Side-chain changes in a minibinder against a Sulfolobus dehydratase

The target is a putative pterin-4-alpha-carbinolamine dehydratase from Sulfolobus acidocaldarius: MKLDENEIKRRLGEIEGWSYENNKLKKTFKFKNFYESVEFVRKIQPIADEMDHHPDLCVYYNRVVLELSTHSEGGVTEKDFELAKKINKIQ

The starting design is a 94-residue minibinder: SELERRVEELSRQVLEAMRRAGSLEPIPEEVRREFERLAEAFRRAGPKMYGAFVEFLREAAQAVPENKEYEPEFSARREGDELVVGLEQERKER

The predicted pose of the binder on its target:
Amino acid sequence: MKLDENEIKRRLGEIEGWSYENNKLKKTFKFKNFYESVEFVRKIQPIADEMDHHPDLCVYYNRVVLELSTHSEGGVTEKDFELAKKINKIQ
Amino acid sequence: SELERRVEELSRQVLEAMRRAGSLEPIPEEVRREFERLAEAFRRAGPKMYGAFVEFLREAAQAVPENKEYEPEFSARREGDELVVGLEQERKER
């Protein structure tokens, strides 16, 4: 179920470093180089596959930008928060 | 599947082009052309191929030296039943 904006903002404290932007949860992860950025993305893939829920991603030389939303619901849902929490544990 | 095989073949072709170029600084025209074909194959194959694109990125990271002046941008985004991938490049800020 799509969460309303006020609920999302109240719950951002559950997911350190994520923001709510353009109807999506967003976080930038910084790395030393392109190889380390890609290795981080590789660690996300089994989590996303298990949940059948994949982030939009941009992989730059020294950072990865992730955006989470539930397309079929038209916004941010509990699945997006669950994925963000699991991604934060990769660190 | 036939679409999965196509993705794998085109991925190999892009990686070979990258290895021949030895640099993405800037992205060579041959690499851009080959990537456009790969991107179309990913679009048609759809979101289930997300993992295949991640594997492509792993191999790409190993195929060329670290860029000094340019920042390559690889992206993947789900759009309905399609997986839209991209390769762009910006000059690094000082």

Every structure here is a model, and every effect on binding comes from calculation rather than measurement.

The site has two adjoining parts. Target residues Asp56 to Val59 form a strand that pairs with the binder's first strand and leads into a loop bearing Tyr60 and Tyr61. Alongside it, a helical surface presents target Phe34, Val38, Val41, Arg42 and Gln45 to the binder's third helix. Each mutant is built on and compared with the baseline, the best design up to that point, which is initially the starting design.

1. R77K leaves predicted affinity about where it was. Binder Arg77, on the first strand, lies against target Asp56, and lysine does the same. Both offer a long, positively charged side chain to an acidic neighbor, which probably makes them interchangeable here. The baseline keeps arginine.

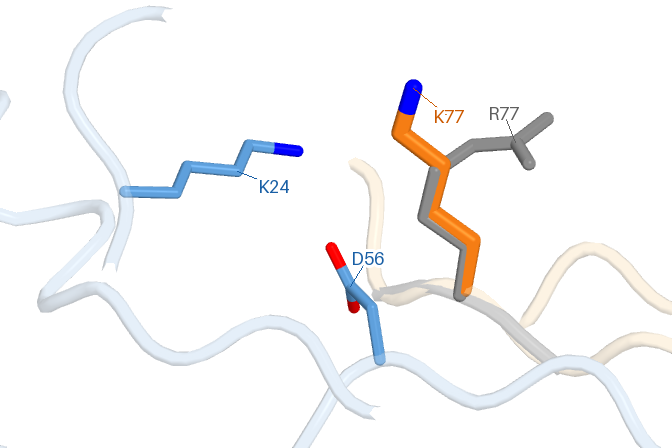
R77K beside target Lys24 and Asp56, with the old side chain in gray, the new one in orange and target residues in blue. The close-ups each come from a single predicted structure, whose polar contacts are dashed; a bond that most other predictions lack is treated as absent in the text.

2. A61F is computed to be neutral and is not kept. Binder Ala61, in the third helix, already touches target Phe34, and the much larger phenylalanine finds the same partner. Elsewhere, binder Glu71 gains contact with target Tyr61 and binder Glu73 hydrogen-bonds to target Tyr60, but these additions bring no net benefit.

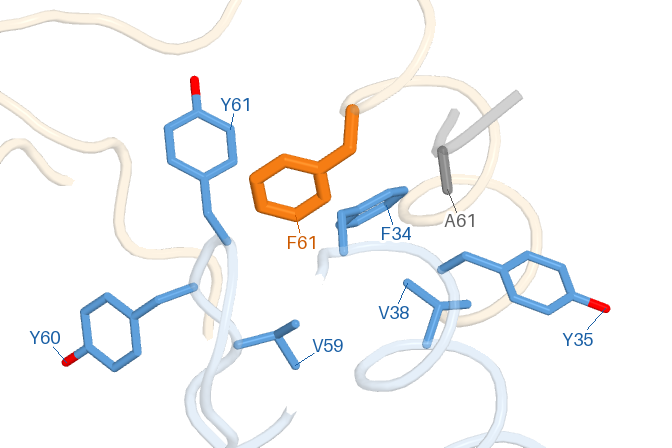
A61F among target Phe34, Tyr35, Val38, Val59, Tyr60 and Tyr61.

3. E71Q is neither favored nor disfavored by the calculation. Binder Glu71, on the first strand, rests against target Tyr60 and forms a salt bridge with target Arg63. The uncharged glutamine gives up both and touches target Tyr61 instead. The salt bridge therefore seems to be worth little, or the new contact offsets its loss. Glutamate stays.

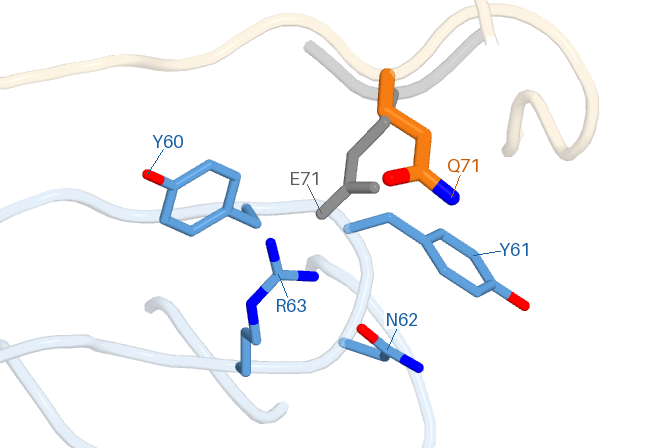
E71Q with target Tyr60, Tyr61, Asn62 and Arg63.

4. E66V makes no appreciable difference to predicted binding. Binder Glu66 sits in the loop between the third helix and the first strand, where it both touches and hydrogen-bonds to target Tyr61. Valine preserves the contact but cannot make the bond, which may be cheap to lose if water can take over. The baseline is unchanged.

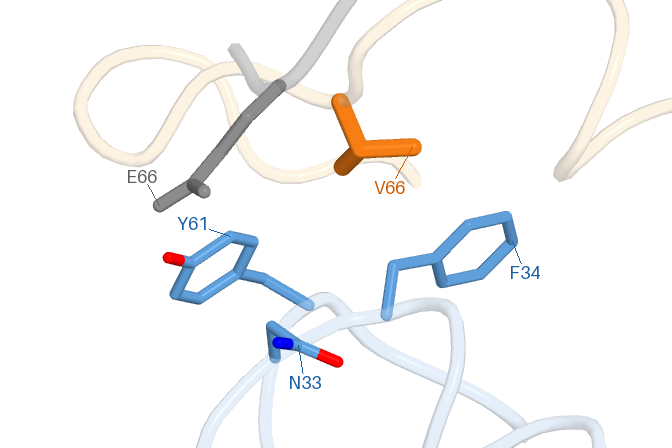
E66V near target Asn33, Phe34 and Tyr61.

5. With S75M, predicted affinity is essentially the same. Binder Ser75 lies across the strand pairing from target Cys58. Methionine offers more nonpolar surface, yet it meets the same cysteine and reaches no new partner, so the extra length apparently goes unused. Serine is retained.

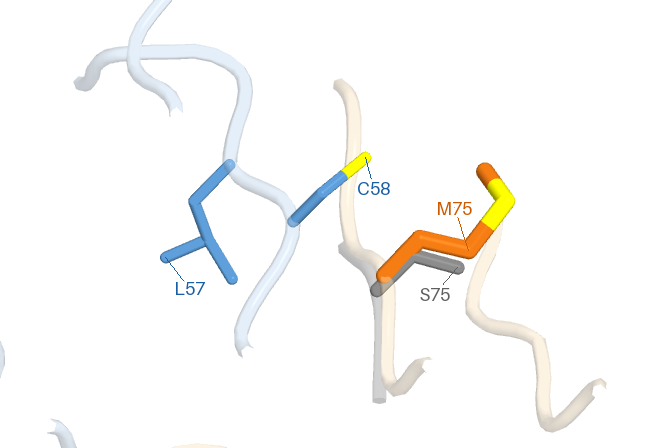
S75M opposite target Leu57 and Cys58.

6. The calculation is indifferent to K92W. Binder Lys92 is in a loop near the C terminus and has no persistent contact with the target in this design, and neither does the tryptophan. A large aromatic group presumably has little to offer unless it is held against something. The mutation is not carried forward.

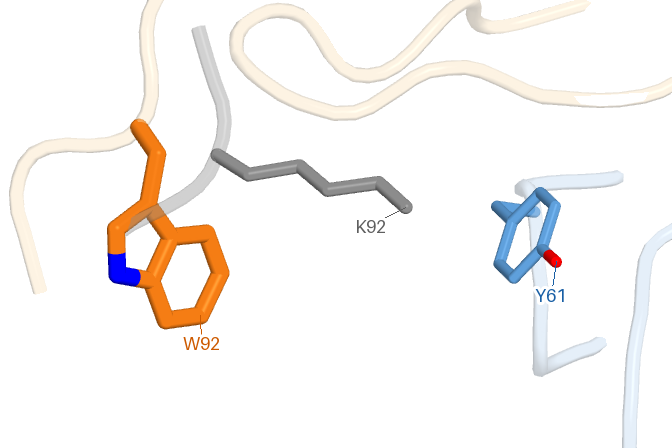
K92W shown with target Tyr61.

7. F74G is predicted to weaken binding severely. Binder Phe74 serves both parts of the site: its backbone hydrogen-bonds to that of target Val59, while its ring leans on target Phe34. Glycine removes the ring and is also a poor strand former, and either could account for the loss. The mutant cannot be placed reliably on the target, so its contacts are unknown. Phenylalanine stays.

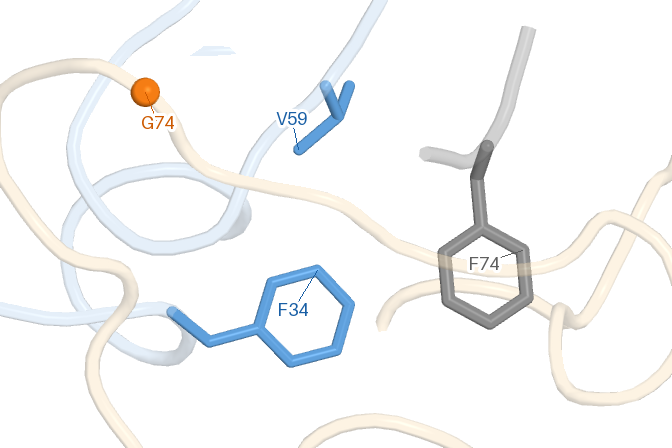
F74G, superimposed on the baseline's pose, with target Phe34 and Val59.

8. Predicted affinity is lower for Y50S, and the mutation is dropped. Binder Tyr50 reaches from the third helix to target His54 and Leu57 and hydrogen-bonds to the backbone of target Pro55. Serine only grazes target Gln45 and His54. It still has a hydroxyl, but is apparently too short to reach that backbone or to cover the surface the ring occupied.

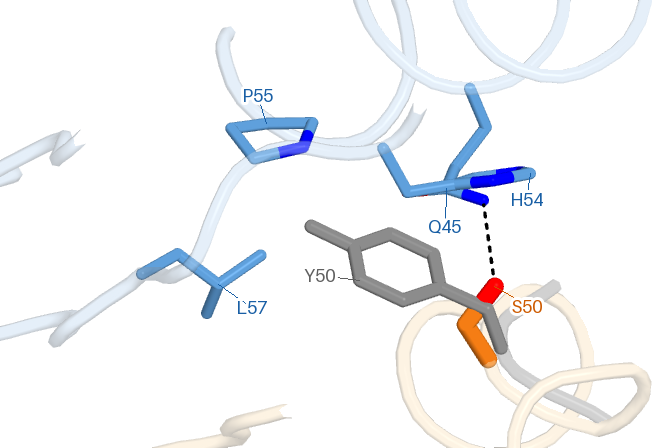
Y50S with target Gln45, His54, Pro55 and Leu57.

9. R58I comes out even with the baseline in the calculation. Binder Arg58, in the third helix, lies against target Arg42, bringing like charges close together. Isoleucine removes that repulsion, still touches Arg42 and also reaches target Val38. This looks like better chemistry, and the contacts do not explain why no gain follows. Arginine remains.

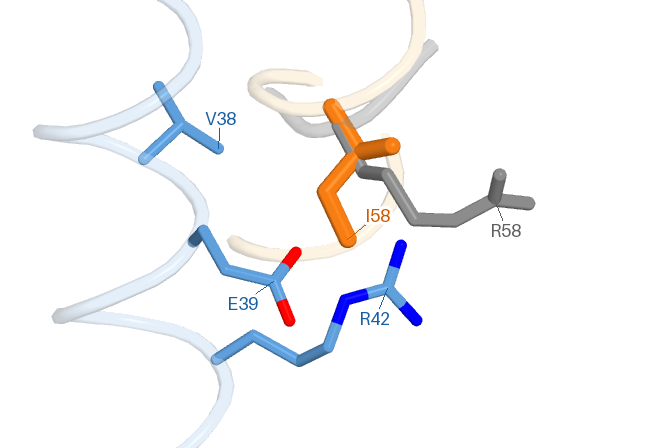
R58I facing target Val38, Glu39 and Arg42.

10. E71V has little effect on predicted affinity and is not adopted. Like glutamine before it, valine at this binder strand position trades the contact with target Tyr60 and the salt bridge with target Arg63 for contact with target Tyr61. Acidic, neutral polar and nonpolar side chains all fare alike, which suggests that the charge is dispensable.

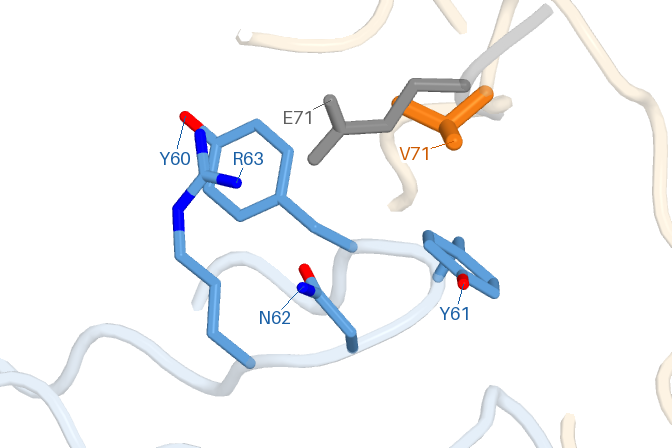
E71V beside target Tyr60, Tyr61, Asn62 and Arg63.

11. F74T is strongly disfavored by the calculation. As with glycine, no trustworthy model of the complex emerges. Threonine is comfortable in strands and in principle could still pair with the backbone of target Val59, so backbone flexibility alone is an unlikely explanation for both results. The common loss is the binder's aromatic ring against target Phe34, and the baseline keeps it.

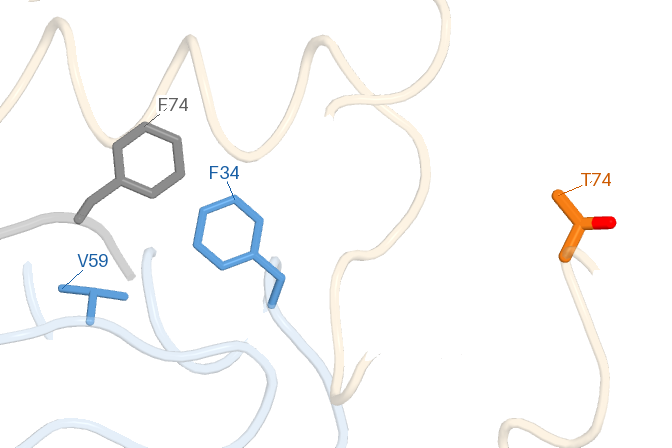
F74T, superimposed on the baseline's pose, with target Phe34 and Val59.

12. E73V is predicted to strengthen binding and becomes part of the baseline. On the binder's first strand, both glutamate and valine lie against target Tyr60. Valine is nonpolar and beta-branched, so it plausibly suits both the aromatic ring and the strand conformation better. Neighboring contacts change as well: binder Glu71 now touches target Tyr61 and hydrogen-bonds to its backbone, and binder Arg78 reaches target His71. The whole strand may be seated more closely.

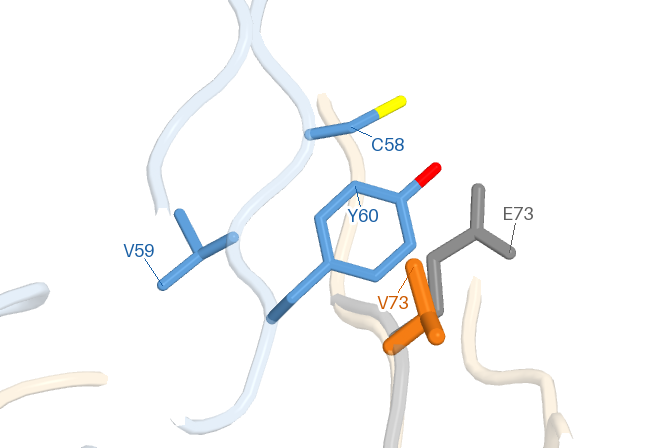
E73V across from target Cys58, Val59 and Tyr60.

13. V73R is computed to be unfavorable against the new baseline. Arginine maintains the binder's contact with target Tyr60 and extends to target Cys58, so touching more residues is not sufficient. Long side chains of either charge now rank below valine, which points to a preference for a compact nonpolar group. Val73 is kept.

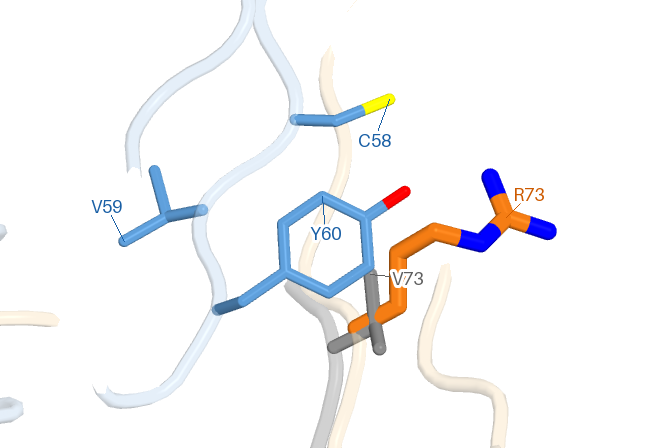
V73R with target Cys58, Val59 and Tyr60.

14. Y50F leaves predicted binding about the same. In this baseline, binder Tyr50 touches target His54, Pro55 and Leu57 and hydrogen-bonds to the Pro55 backbone. Phenylalanine loses Pro55, holds on to His54 and Leu57, and adds target Gln45, while binder Arg78 parts from target His71. Set beside the serine result, this suggests that the ring matters more than the hydroxyl. The mutation is not taken up.

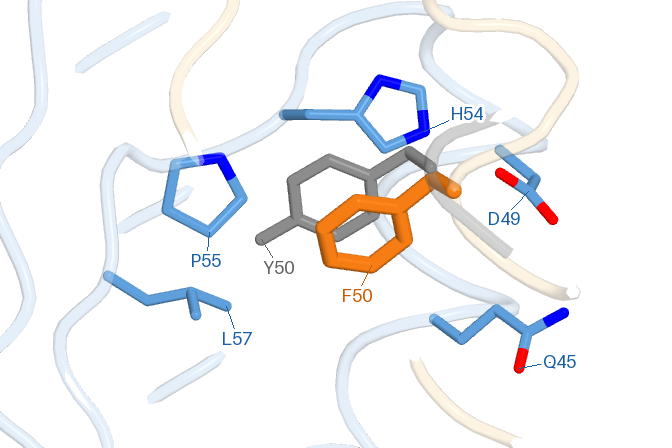
Y50F among target Gln45, Asp49, His54, Pro55 and Leu57.

15. A76K lowers predicted affinity. Binder Ala76, in the paired strand, touches target Leu57 and is hydrogen-bonded to it backbone to backbone. Lysine preserves these interactions and adds a hydrogen bond to the backbone of target Pro55, but binder Tyr50 loses its own bond there. Since Y50F gives up that bond at no evident cost, crowding or partial burial of the lysine's charge is the likelier problem. Alanine stays.

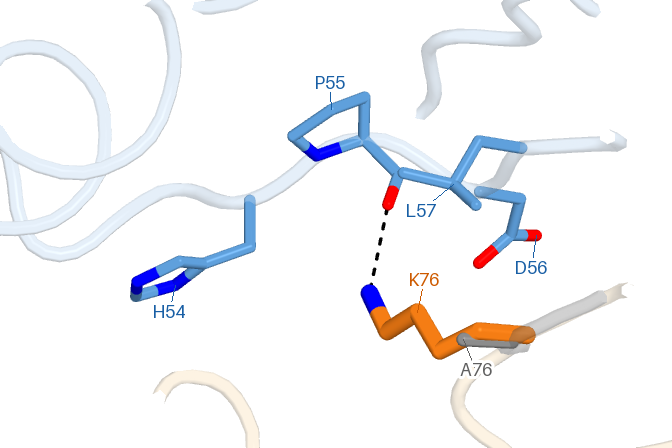
A76K next to target His54, Pro55, Asp56 and Leu57.

16. For V54R, predicted affinity is far lower. Binder Val54, in the third helix, nestles against target Val41 and Arg42. Arginine still touches Val41 but exchanges Arg42 for target Gln45, to which it hydrogen-bonds. One helical turn away, binder Tyr50 leaves target Leu57 and gains a hydrogen bond to target Asp56. The long, charged side chain appears to disrupt nonpolar packing that the new polar bonds cannot replace. Valine is retained.

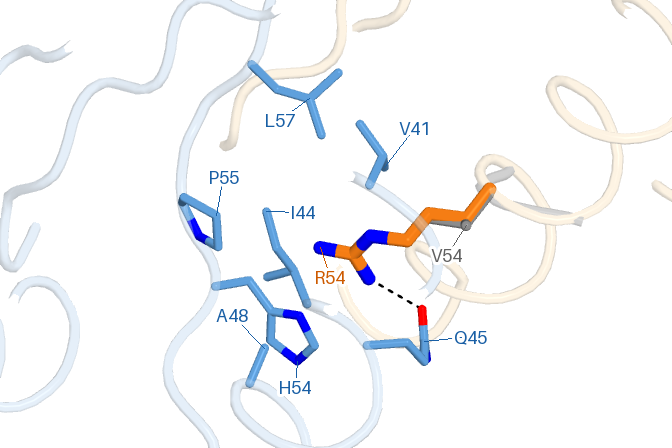
V54R with target Val41, Ile44, Gln45, His54 and Leu57.

17. Y50W is strongly favored by the calculation and joins E73V in the baseline. Tryptophan keeps the binder's contacts with target His54, Pro55 and Leu57, and it too hydrogen-bonds to the Pro55 backbone, presumably through the indole NH. Its larger ring system also reaches Val41, Ile44 and Gln45 on the target helix. The series at this position, with serine lowest, phenylalanine and tyrosine level, and tryptophan highest, suggests that the benefit comes from filling the space between the target's helix and strand.

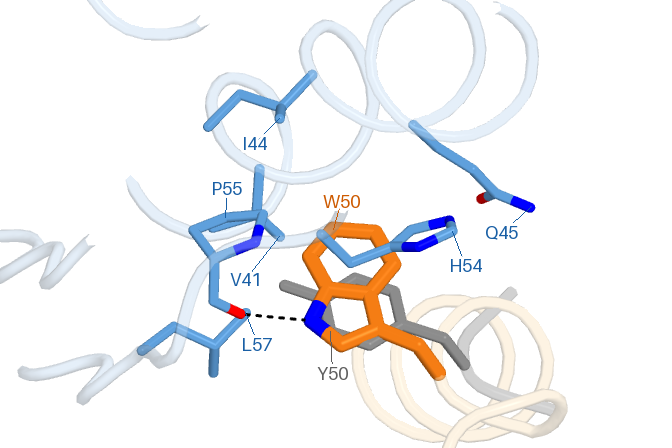
Y50W among target Val41, Ile44, Gln45, His54, Pro55 and Leu57.

18. N67P raises predicted affinity and is carried forward. Binder Asn67, in the loop before the first strand, makes no lasting contact with the target, whereas proline settles against target Tyr61. Binder Val64 now meets target Phe34, and binder Glu66 regains a contact with Tyr61 that it had in the starting design. Binder Lys92, which had come to touch Tyr61, no longer does. Proline may help by laying its ring against the tyrosine, by stiffening the loop, or both.

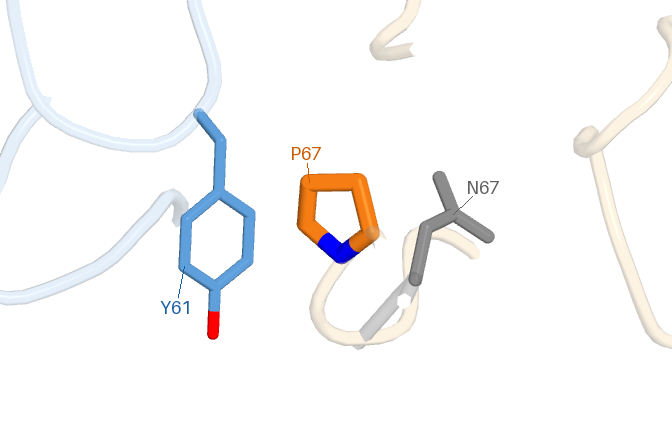
N67P with target Tyr61, the previous binder superimposed on the new pose.

The best design overall is Y50W+N67P+E73V, with a confidently modelled interface and a predicted affinity far higher than that of the starting design: SELERRVEELSRQVLEAMRRAGSLEPIPEEVRREFERLAEAFRRAGPKMWGAFVEFLREAAQAVPEPKEYEPVFSARREGDELVVGLEQERKER

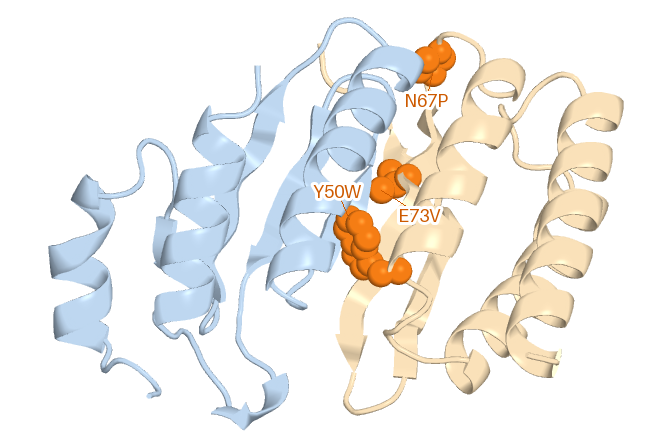
The final complex, with the target in pale blue, the binder in pale orange and the side chains of Y50W+N67P+E73V as orange spheres.

Against this target, the predictions favor a binder that pairs a strand with the backbone of target Leu57 and Val59 and surrounds that pairing with well-fitted nonpolar side chains. Two aromatic positions appear to carry much of the interface. Binder position 50 does best with tryptophan, which spans from target Val41, Ile44 and Gln45 to His54, Pro55 and Leu57. Binder position 74 calls for its phenylalanine against target Phe34. Around these, compact residues are preferred on the binder: Val54 against target Val41 and Arg42, Ala76 against target Leu57, Val73 against target Tyr60, and Pro67 against target Tyr61.

The predictions argue against small side chains at binder positions 50 and 74, and against long, charged ones at 54, 73 and 76, even where these add a hydrogen bond or a contact. Binder positions 58, 61, 66, 71, 75, 77 and 92 tolerate the substitutions tried without gaining from them. Among these mutants, predicted affinity seems to depend more on the size and fit of nonpolar groups than on any single salt bridge or side-chain hydrogen bond.